The binder, a nanobody, covers a helical stretch and a neighbouring loop and strand on an EthD domain-containing protein from Herpotrichiellaceae. All structures and binding effects here come from computation, and none is measured.

Target: MPYITMVAYPDTPTATFDEEYYVHKHLPMVFQQWEMYGLLDWKVIKFDKNPGDSRPYIAASYMTWNSAESFKTATATDSMVLMIEDLKNFSNIEPVFLNGSIIGSR

Starting binder: QVQLVESGGGLVQAGGSLRLSCAASGFTSGMDLYAWYRQAPGKEREWVAAILRKSGATRYADSVKGRFTISRDNAKNTVYLQMNSLKPEDTAVYYCNVFRLFEGSSFKGYWGQGTQVTVSA

Here is the predicted structure of the unmutated complex.
């Protein structure tokens, strides 16, 4: 059963987010570390602003895993420390983590 | 809220050892990563070591590999840093840091007040 993880970065007045680093350095490193554990792909979404106001999030990553067990295995490894510590290199934002199973697709 | 108290710092001669402790209190459910950082005078705070609370997996900065060991006691919500073969370059204020990673909709980091480590030649 495919499993999705999302890491979303809230849009706040003081938020900084280096999308070039995120897309070209951070996510490639994540994939290099976790492809062997069943990470299948990643995408980065840059969110549009809602009409008349700000957006809740600047951006998010969307990662597809072959299973929830694969995600659990990967995040129990020391690579998880590497990924947490890399956050400082592209953002001052405390992200939101969301995880779940795909229950429908085409 | 979560309070972090470091202890075990002090003055030691080069080649010596110290063991730092960081006790977490107030709210400890959901803590996922323990880390140690240090800051020498006039320098930026740098990461030293980290341990995943649940799995026990560790990582170390290159400058301390083989000399420092991070460990934790989950029953006491305490993280330790055993520092061996200390060098004058290790002189710094050492800070405990705790992150909550899988708390549903929020990510939280907490810091202690620091403990001084001074290594004399």
């Amino acid at each position: 059963m495919p499993y999705i993880t999302m890491v979303a970065y809230p849009d706040t007045p003081t938020a900084t987010f280096d999308e070039e680093y995120y897309v070209h350095k951070h996510l490639p490193m994540v994939f290099q570390q976790w492809e062997m554990y069943g990470l299948l792909d990643w995408k980065v979404i840059k969110f549009d602003k809602n009409p008349g106001d700000s957006r809740p999030y600047i951006a998010a990553s969307y990662m597809t895993w072959n299973s929830a067990e694969s995600f659990k295995t990967a995040t129990a490894t020391d690579s998880m420390v590497l990924m947490i510590e890399d956050l400082k290199n592209f953002s001052n934002i405390e992200p939101v983590f969301l995880n779940g199973s795909i229950i429908g697709s085409r | 809220q979560v309070q972090l108290v470091e202890s075990g710092g002090g003055l030691v001669q080069a080649g010596g050892s110290l063991r730092l402790s960081c006790a977490a209190s107030g709210f400890t459910s959901g803590m996922d990563l323990y880390a140690w950082y240090r800051q020498a005078p006039g320098k930026e705070r740098e990461w030293v070591a980290a341990i995943l609370r649940k799995s026990g997996a560790t990582r170390y900065a290159d400058s301390v590999k083989g000399r420092f060991t991070i460990s934790r006691d989950n029953a006491k919500n305490t993280v330790y840093l055993q520092m061996n073969s200390l060098k004058p370059e290790d002189t710094a204020v050492y800070y405990c840091n705790v992150f909550r990673l899988f708390e549903g909709s929020s990510f939280k980091g907490y810091w202690g007040q620091g403990t001084q480590v001074t290594v004399s030649a």

Numbering is sequential along each chain, not by an antibody scheme. Substitutions are always in the binder, and each candidate is built on the running best.

Q: Binder L33 rests against target I84, and L52 against A76, M80 and V81. Is my colleague right that L33I+L52I is predicted to bind more poorly?

A: Yes, it is. I33 adds target M80, while I52 keeps A76 but trades M80 and V81 for T77. Branching nearer the backbone may suit this helical surface less well.

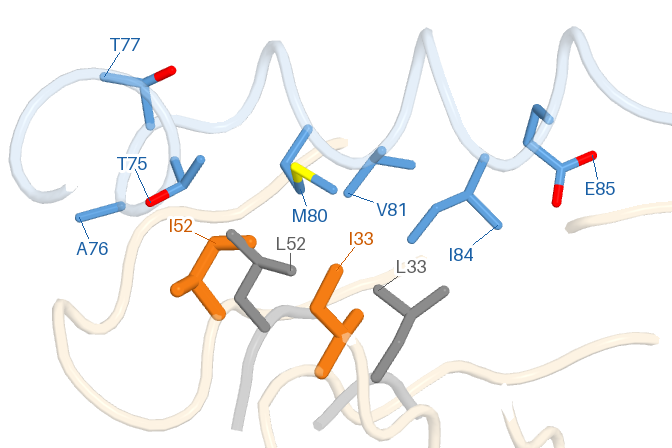
L33I and L52I near target A76, M80, V81 and I84, with old side chains gray, new ones orange and target residues blue. Only one of the repeated predictions is pictured each time, with dashes for its possible hydrogen bonds; only those that persist from model to model count as bonds in the text.

Q: CDR3's L101 touches target I84, and G104 grazes V96, F97 and L98. Can L101R+G104R be expected to benefit binding?

A: No, it is predicted to be very detrimental. No reliable bound arrangement emerges, perhaps because these greasy surfaces accommodate long, charged side chains poorly.

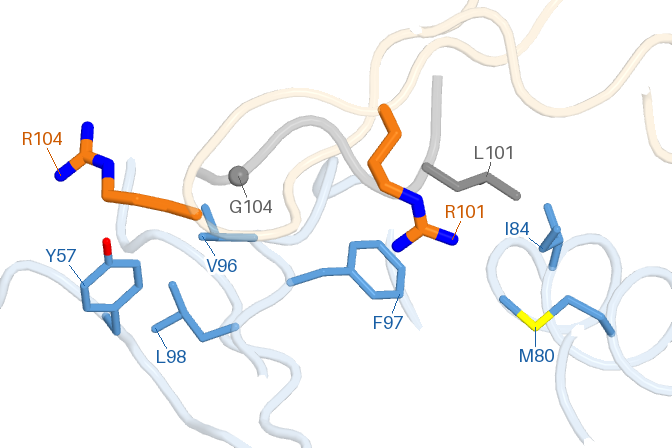
L101R and G104R overlaid on the earlier pose, near target I84, V96, F97 and L98.

Q: Binder E103 has no steady partner, while L33 and L52 lie on the target helix. Does L33I+L52I+E103D make modelled binding less effective?

A: Yes, less effective. D103 also lacks a partner, I33 only brushes target M80 and I84, and I52 holds just A76. Thinner helix contact is the likely cause.

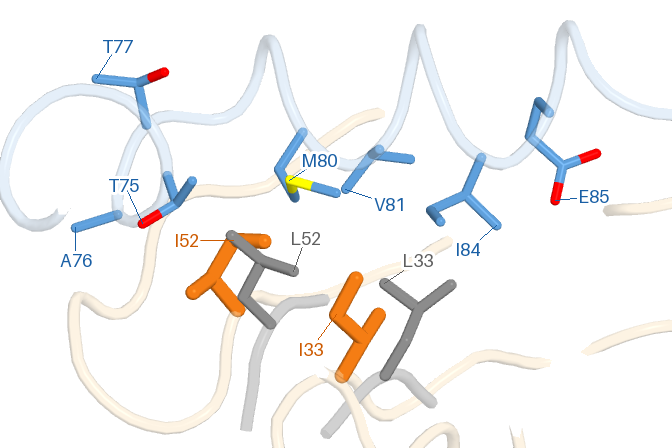
L33I and L52I near target A76, M80, V81 and I84.

Q: CDR2's A50 sits against target V81. Does A50G give better predicted affinity than the running best?

A: Yes, better, and it is carried forward. G50 hardly reaches V81, so contacts do not explain the gain. Removing the methyl might let neighbours settle more comfortably.

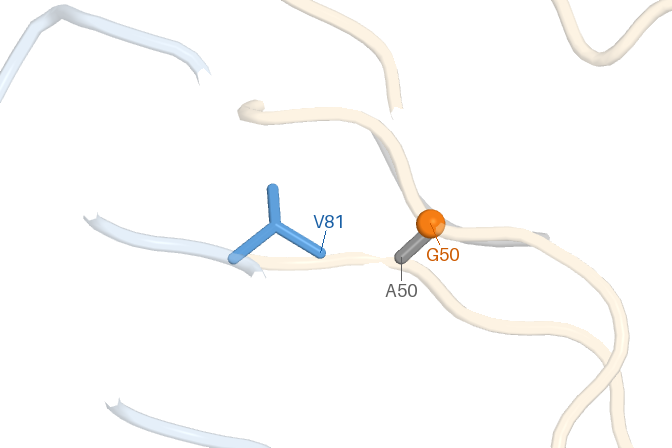
A50G beside target V81.

Q: CDR3's F99 touches target I84, and G109's backbone hydrogen-bonds to E94. My colleague expects F99Y+G109K to bind more poorly; do the predictions agree?

A: No, modelled binding is stronger, and both substitutions stay. Y99 keeps I84 and adds a hydrogen bond to target E85, while K109 only skims E94. The new hydroxyl plausibly helps, though neither change is tested alone.

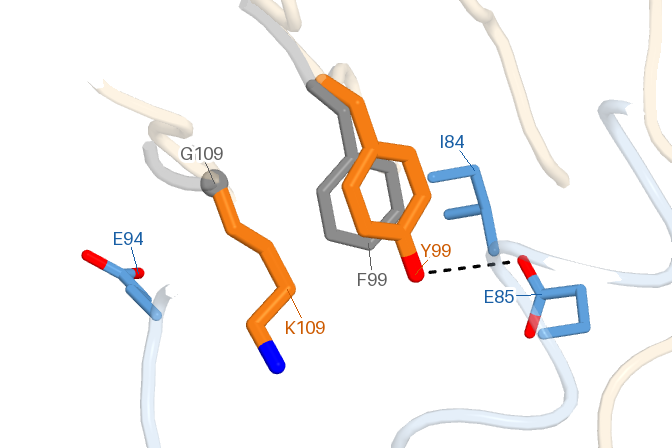
F99Y and G109K with target I84, E85 and E94.

Q: CDR2's R59 forms a salt bridge with target D78 and lies along V81 and L82. Is R59N predicted to be beneficial?

A: No, it is severely detrimental in the model, which finds no convincing complex. Short, neutral asparagine probably replaces neither arginine's charge nor its reach.

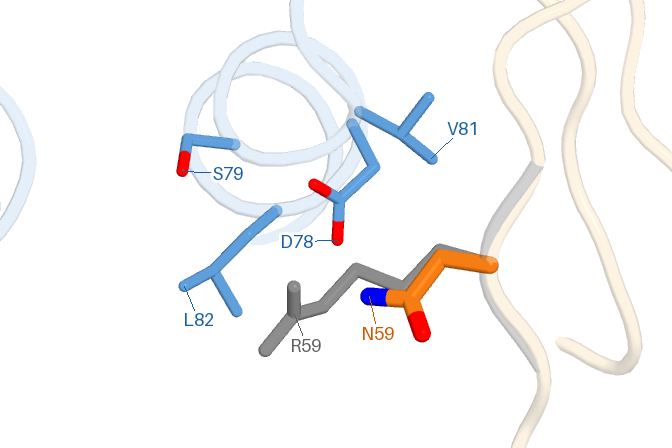
R59N overlaid on the earlier pose, near target D78, V81 and L82.

Q: Binder T58 grazes target D78, and S105 pairs backbones with F97. F107 does so with P95, also touching I84, L87, E94 and F97. Does T58A+S105V+F107L make predicted binding less effective?

A: No, about equally effective, so the running best stands. A58 still grazes D78, V105 loses its backbone bond, and L107 keeps only its backbone bond. Binder S106 gains contact with target E94, possibly offsetting the losses.

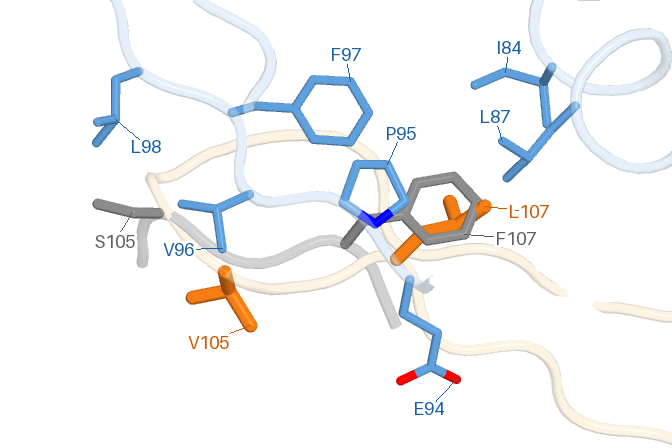
S105V and F107L near target L87, E94, P95 and F97.

Q: Binder L52 covers target A76, M80 and V81, and R59 pairs with D78. Does L52W+R59W improve computed affinity?

A: No, it is far poorer, with no dependable placement. The bulky rings may crowd the helix, and tryptophan cannot form the salt bridge.

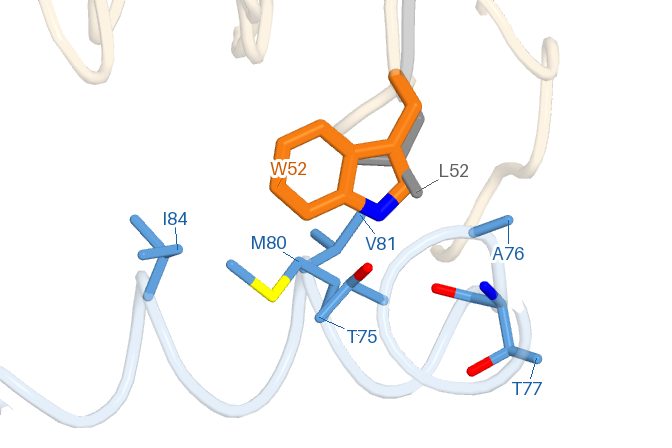
L52W overlaid on the earlier pose, near target A76, M80 and V81.

Q: Binder L52 meets target A76, M80 and V81, S105 bonds to F97's backbone, and S106 skims P95. Is L52M+S105Y+S106I predicted to bind more poorly, as my colleague thinks?

A: Yes, much more poorly. M52 loses A76, and binder L33 loses I84. Y105 keeps its bond and adds target L98, while I106 still skims P95. A loosened helix contact may contribute, but hardly explains so large a drop.

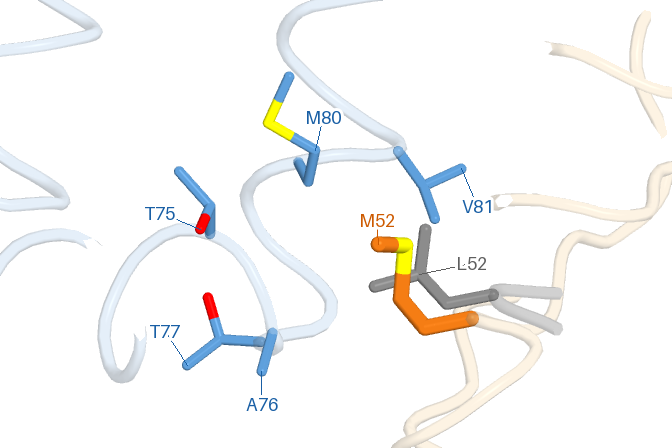
L52M near target A76, M80 and V81.

Q: CDR1's L33 now touches target V81 and I84. Can L33I alone be expected to help?

A: No, it is predicted to be detrimental. I33 keeps I84 but exchanges V81 for M80. The two side chains are isomers, so shape probably matters here.

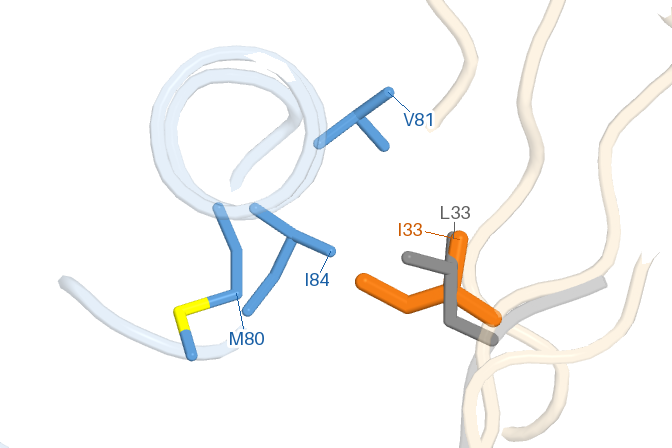
L33I with target M80, V81 and I84.

Q: Binder F107 spans target I84, L87, E94, P95 and F97. Does F107W make the modelled binder less effective?

A: Yes, less effective. W107 retains the other contacts but loses F97 and the backbone bond to P95. The larger ring may push CDR3 away from the strand.

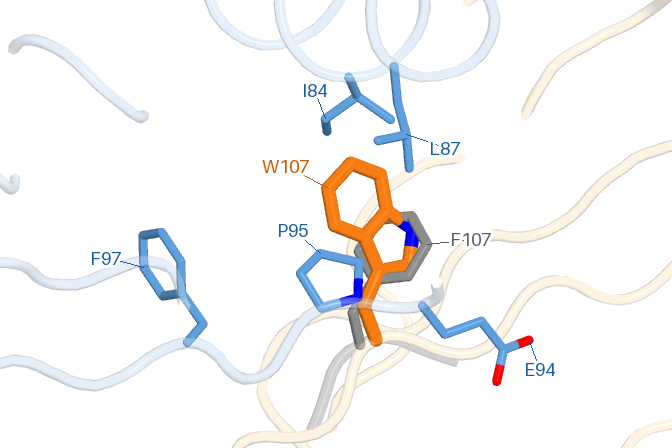
F107W among target I84, L87, E94, P95 and F97.

Q: Binder S55 hydrogen-bonds to target A76's backbone, Y99 to E85, and S105 to F97's backbone. Does S55K+Y99N+S105M give better predicted affinity?

A: No, far poorer, and the binder cannot be placed with confidence. Losing the hydroxyls at 55 and 99 could remove polar anchors, although the individual effects cannot be separated.

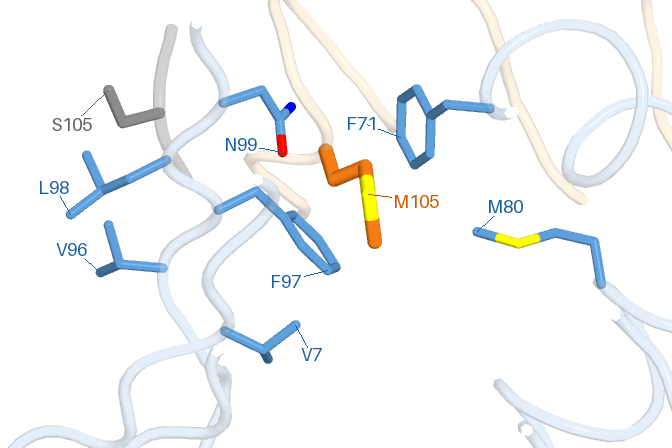
S105M overlaid on the earlier pose, near target V96, F97 and L98.

Q: Binder L33 touches target V81 and I84, while F107 reaches from I84 and L87 to F97. My colleague expects weaker binding from L33F+F107I; what is your opinion?

A: The prediction supports your colleague. F33 adds target E85, while binder Y37 stops nestling against it. I107 keeps only P95, backbone bond included, and F97. The new ring may disturb the arrangement around E85.

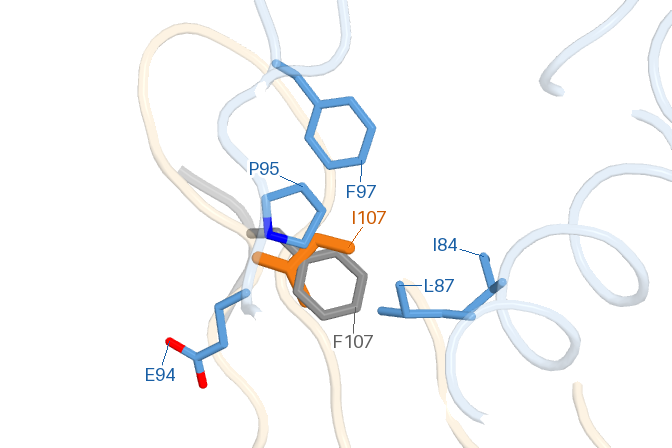
F107I near target L87, P95 and F97.

Q: CDR1's D32 has no steady partner, and L52 covers target A76, M80 and V81. Is D32L+L52V beneficial in the model?

A: No, it is detrimental. L32 reaches target M80 and I84, but V52 retains only A76, and binder L101 loses I84. Valine is probably too short to span the patch.

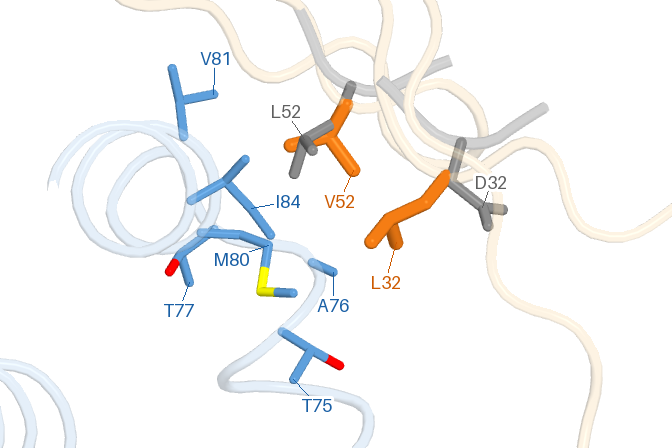
D32L and L52V near target A76, M80, V81 and I84.

Q: Binder D32 lacks steady contact, T58 grazes target D78, and F107 touches I84, L87, E94, P95 and F97. Does D32L+T58I+F107L make predicted binding less effective?

A: No, far more effective, and all three are carried forward. L32 meets target I84 as binder L101 leaves it, I58 still grazes D78, and L107 keeps F97 and P95, backbone bond included. Binder W47 gains a hydrogen bond to target E85, and Y99 presses against it too. Replacing a charge with leucine beside I84 plausibly helps, but the credit belongs to the set.

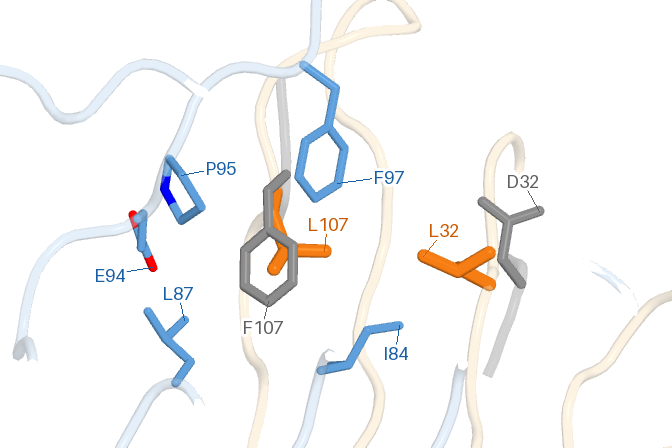
D32L and F107L near target I84, P95 and F97.

Q: Binder L33 touches target V81 and I84, S55 bonds to A76, and R59 pairs with D78. Does L33E+S55V+R59K improve predicted affinity?

A: No, it is far poorer, with no trustworthy bound arrangement. Lysine preserves the charge, but glutamate likely suits the greasy patch badly, and valine has no hydroxyl to offer A76.

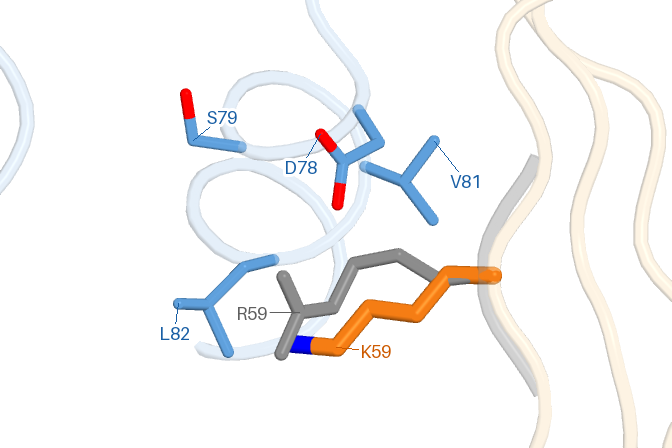
R59K overlaid on the earlier pose, near target D78, V81 and L82.

Q: Binder L32 rests on target I84, and L52 on A76, M80 and V81. Is my colleague right that L32I+L52I should bind more poorly?

A: Yes, according to the prediction. I32 scarcely reaches I84, and I52 loses A76. Binder L33 also loses I84, and W47 its bond to target E85, suggesting that small shape changes spread across the interface.

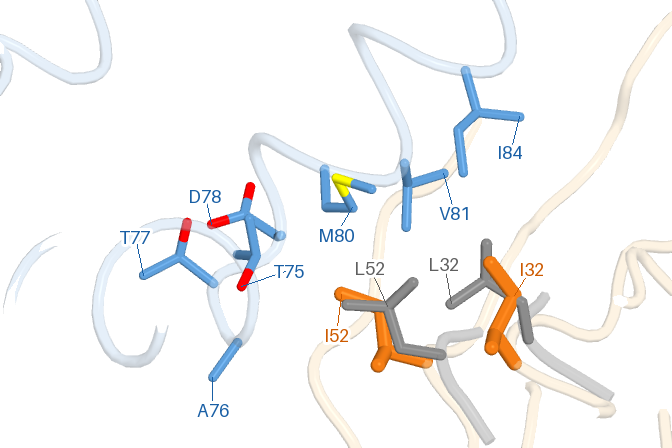
L32I and L52I near target A76, M80, V81 and I84.

The overall best carries D32L+A50G+T58I+F99Y+F107L+G109K. It is predicted to bind far better than the start, with a confidently modelled interface.

Final binder: QVQLVESGGGLVQAGGSLRLSCAASGFTSGMLLYAWYRQAPGKEREWVAGILRKSGAIRYADSVKGRFTISRDNAKNTVYLQMNSLKPEDTAVYYCNVYRLFEGSSLKKYWGQGTQVTVSA

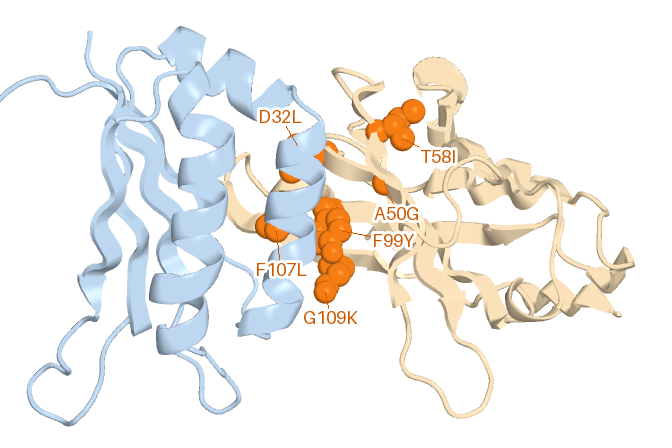
The final complex, with the target pale blue, the binder pale orange and side chains differing from the start as orange spheres.

The predictions favor leucines at binder 32, 33 and 52 over the target's hydrophobic A76, M80, V81 and I84, with glycine at binder 50. Polar partners border this patch: binder R59 for target D78, S55 for A76's backbone, and Y37, W47 and Y99 for E85. Along the loop and strand, binder S105 and L107 pair backbones with target F97 and P95, L101 covers F97, and K108 forms a salt bridge with E94.

The predictions argue against isoleucine at binder 33, tryptophan at 107 and giving up arginine at 59. Every candidate that replaces L52 or puts a charge on the greasy contacts also fares worse, though always with other substitutions present. Extra bulk seems to offer less here than well-fitted leucines bordered by hydrogen bonds and salt bridges.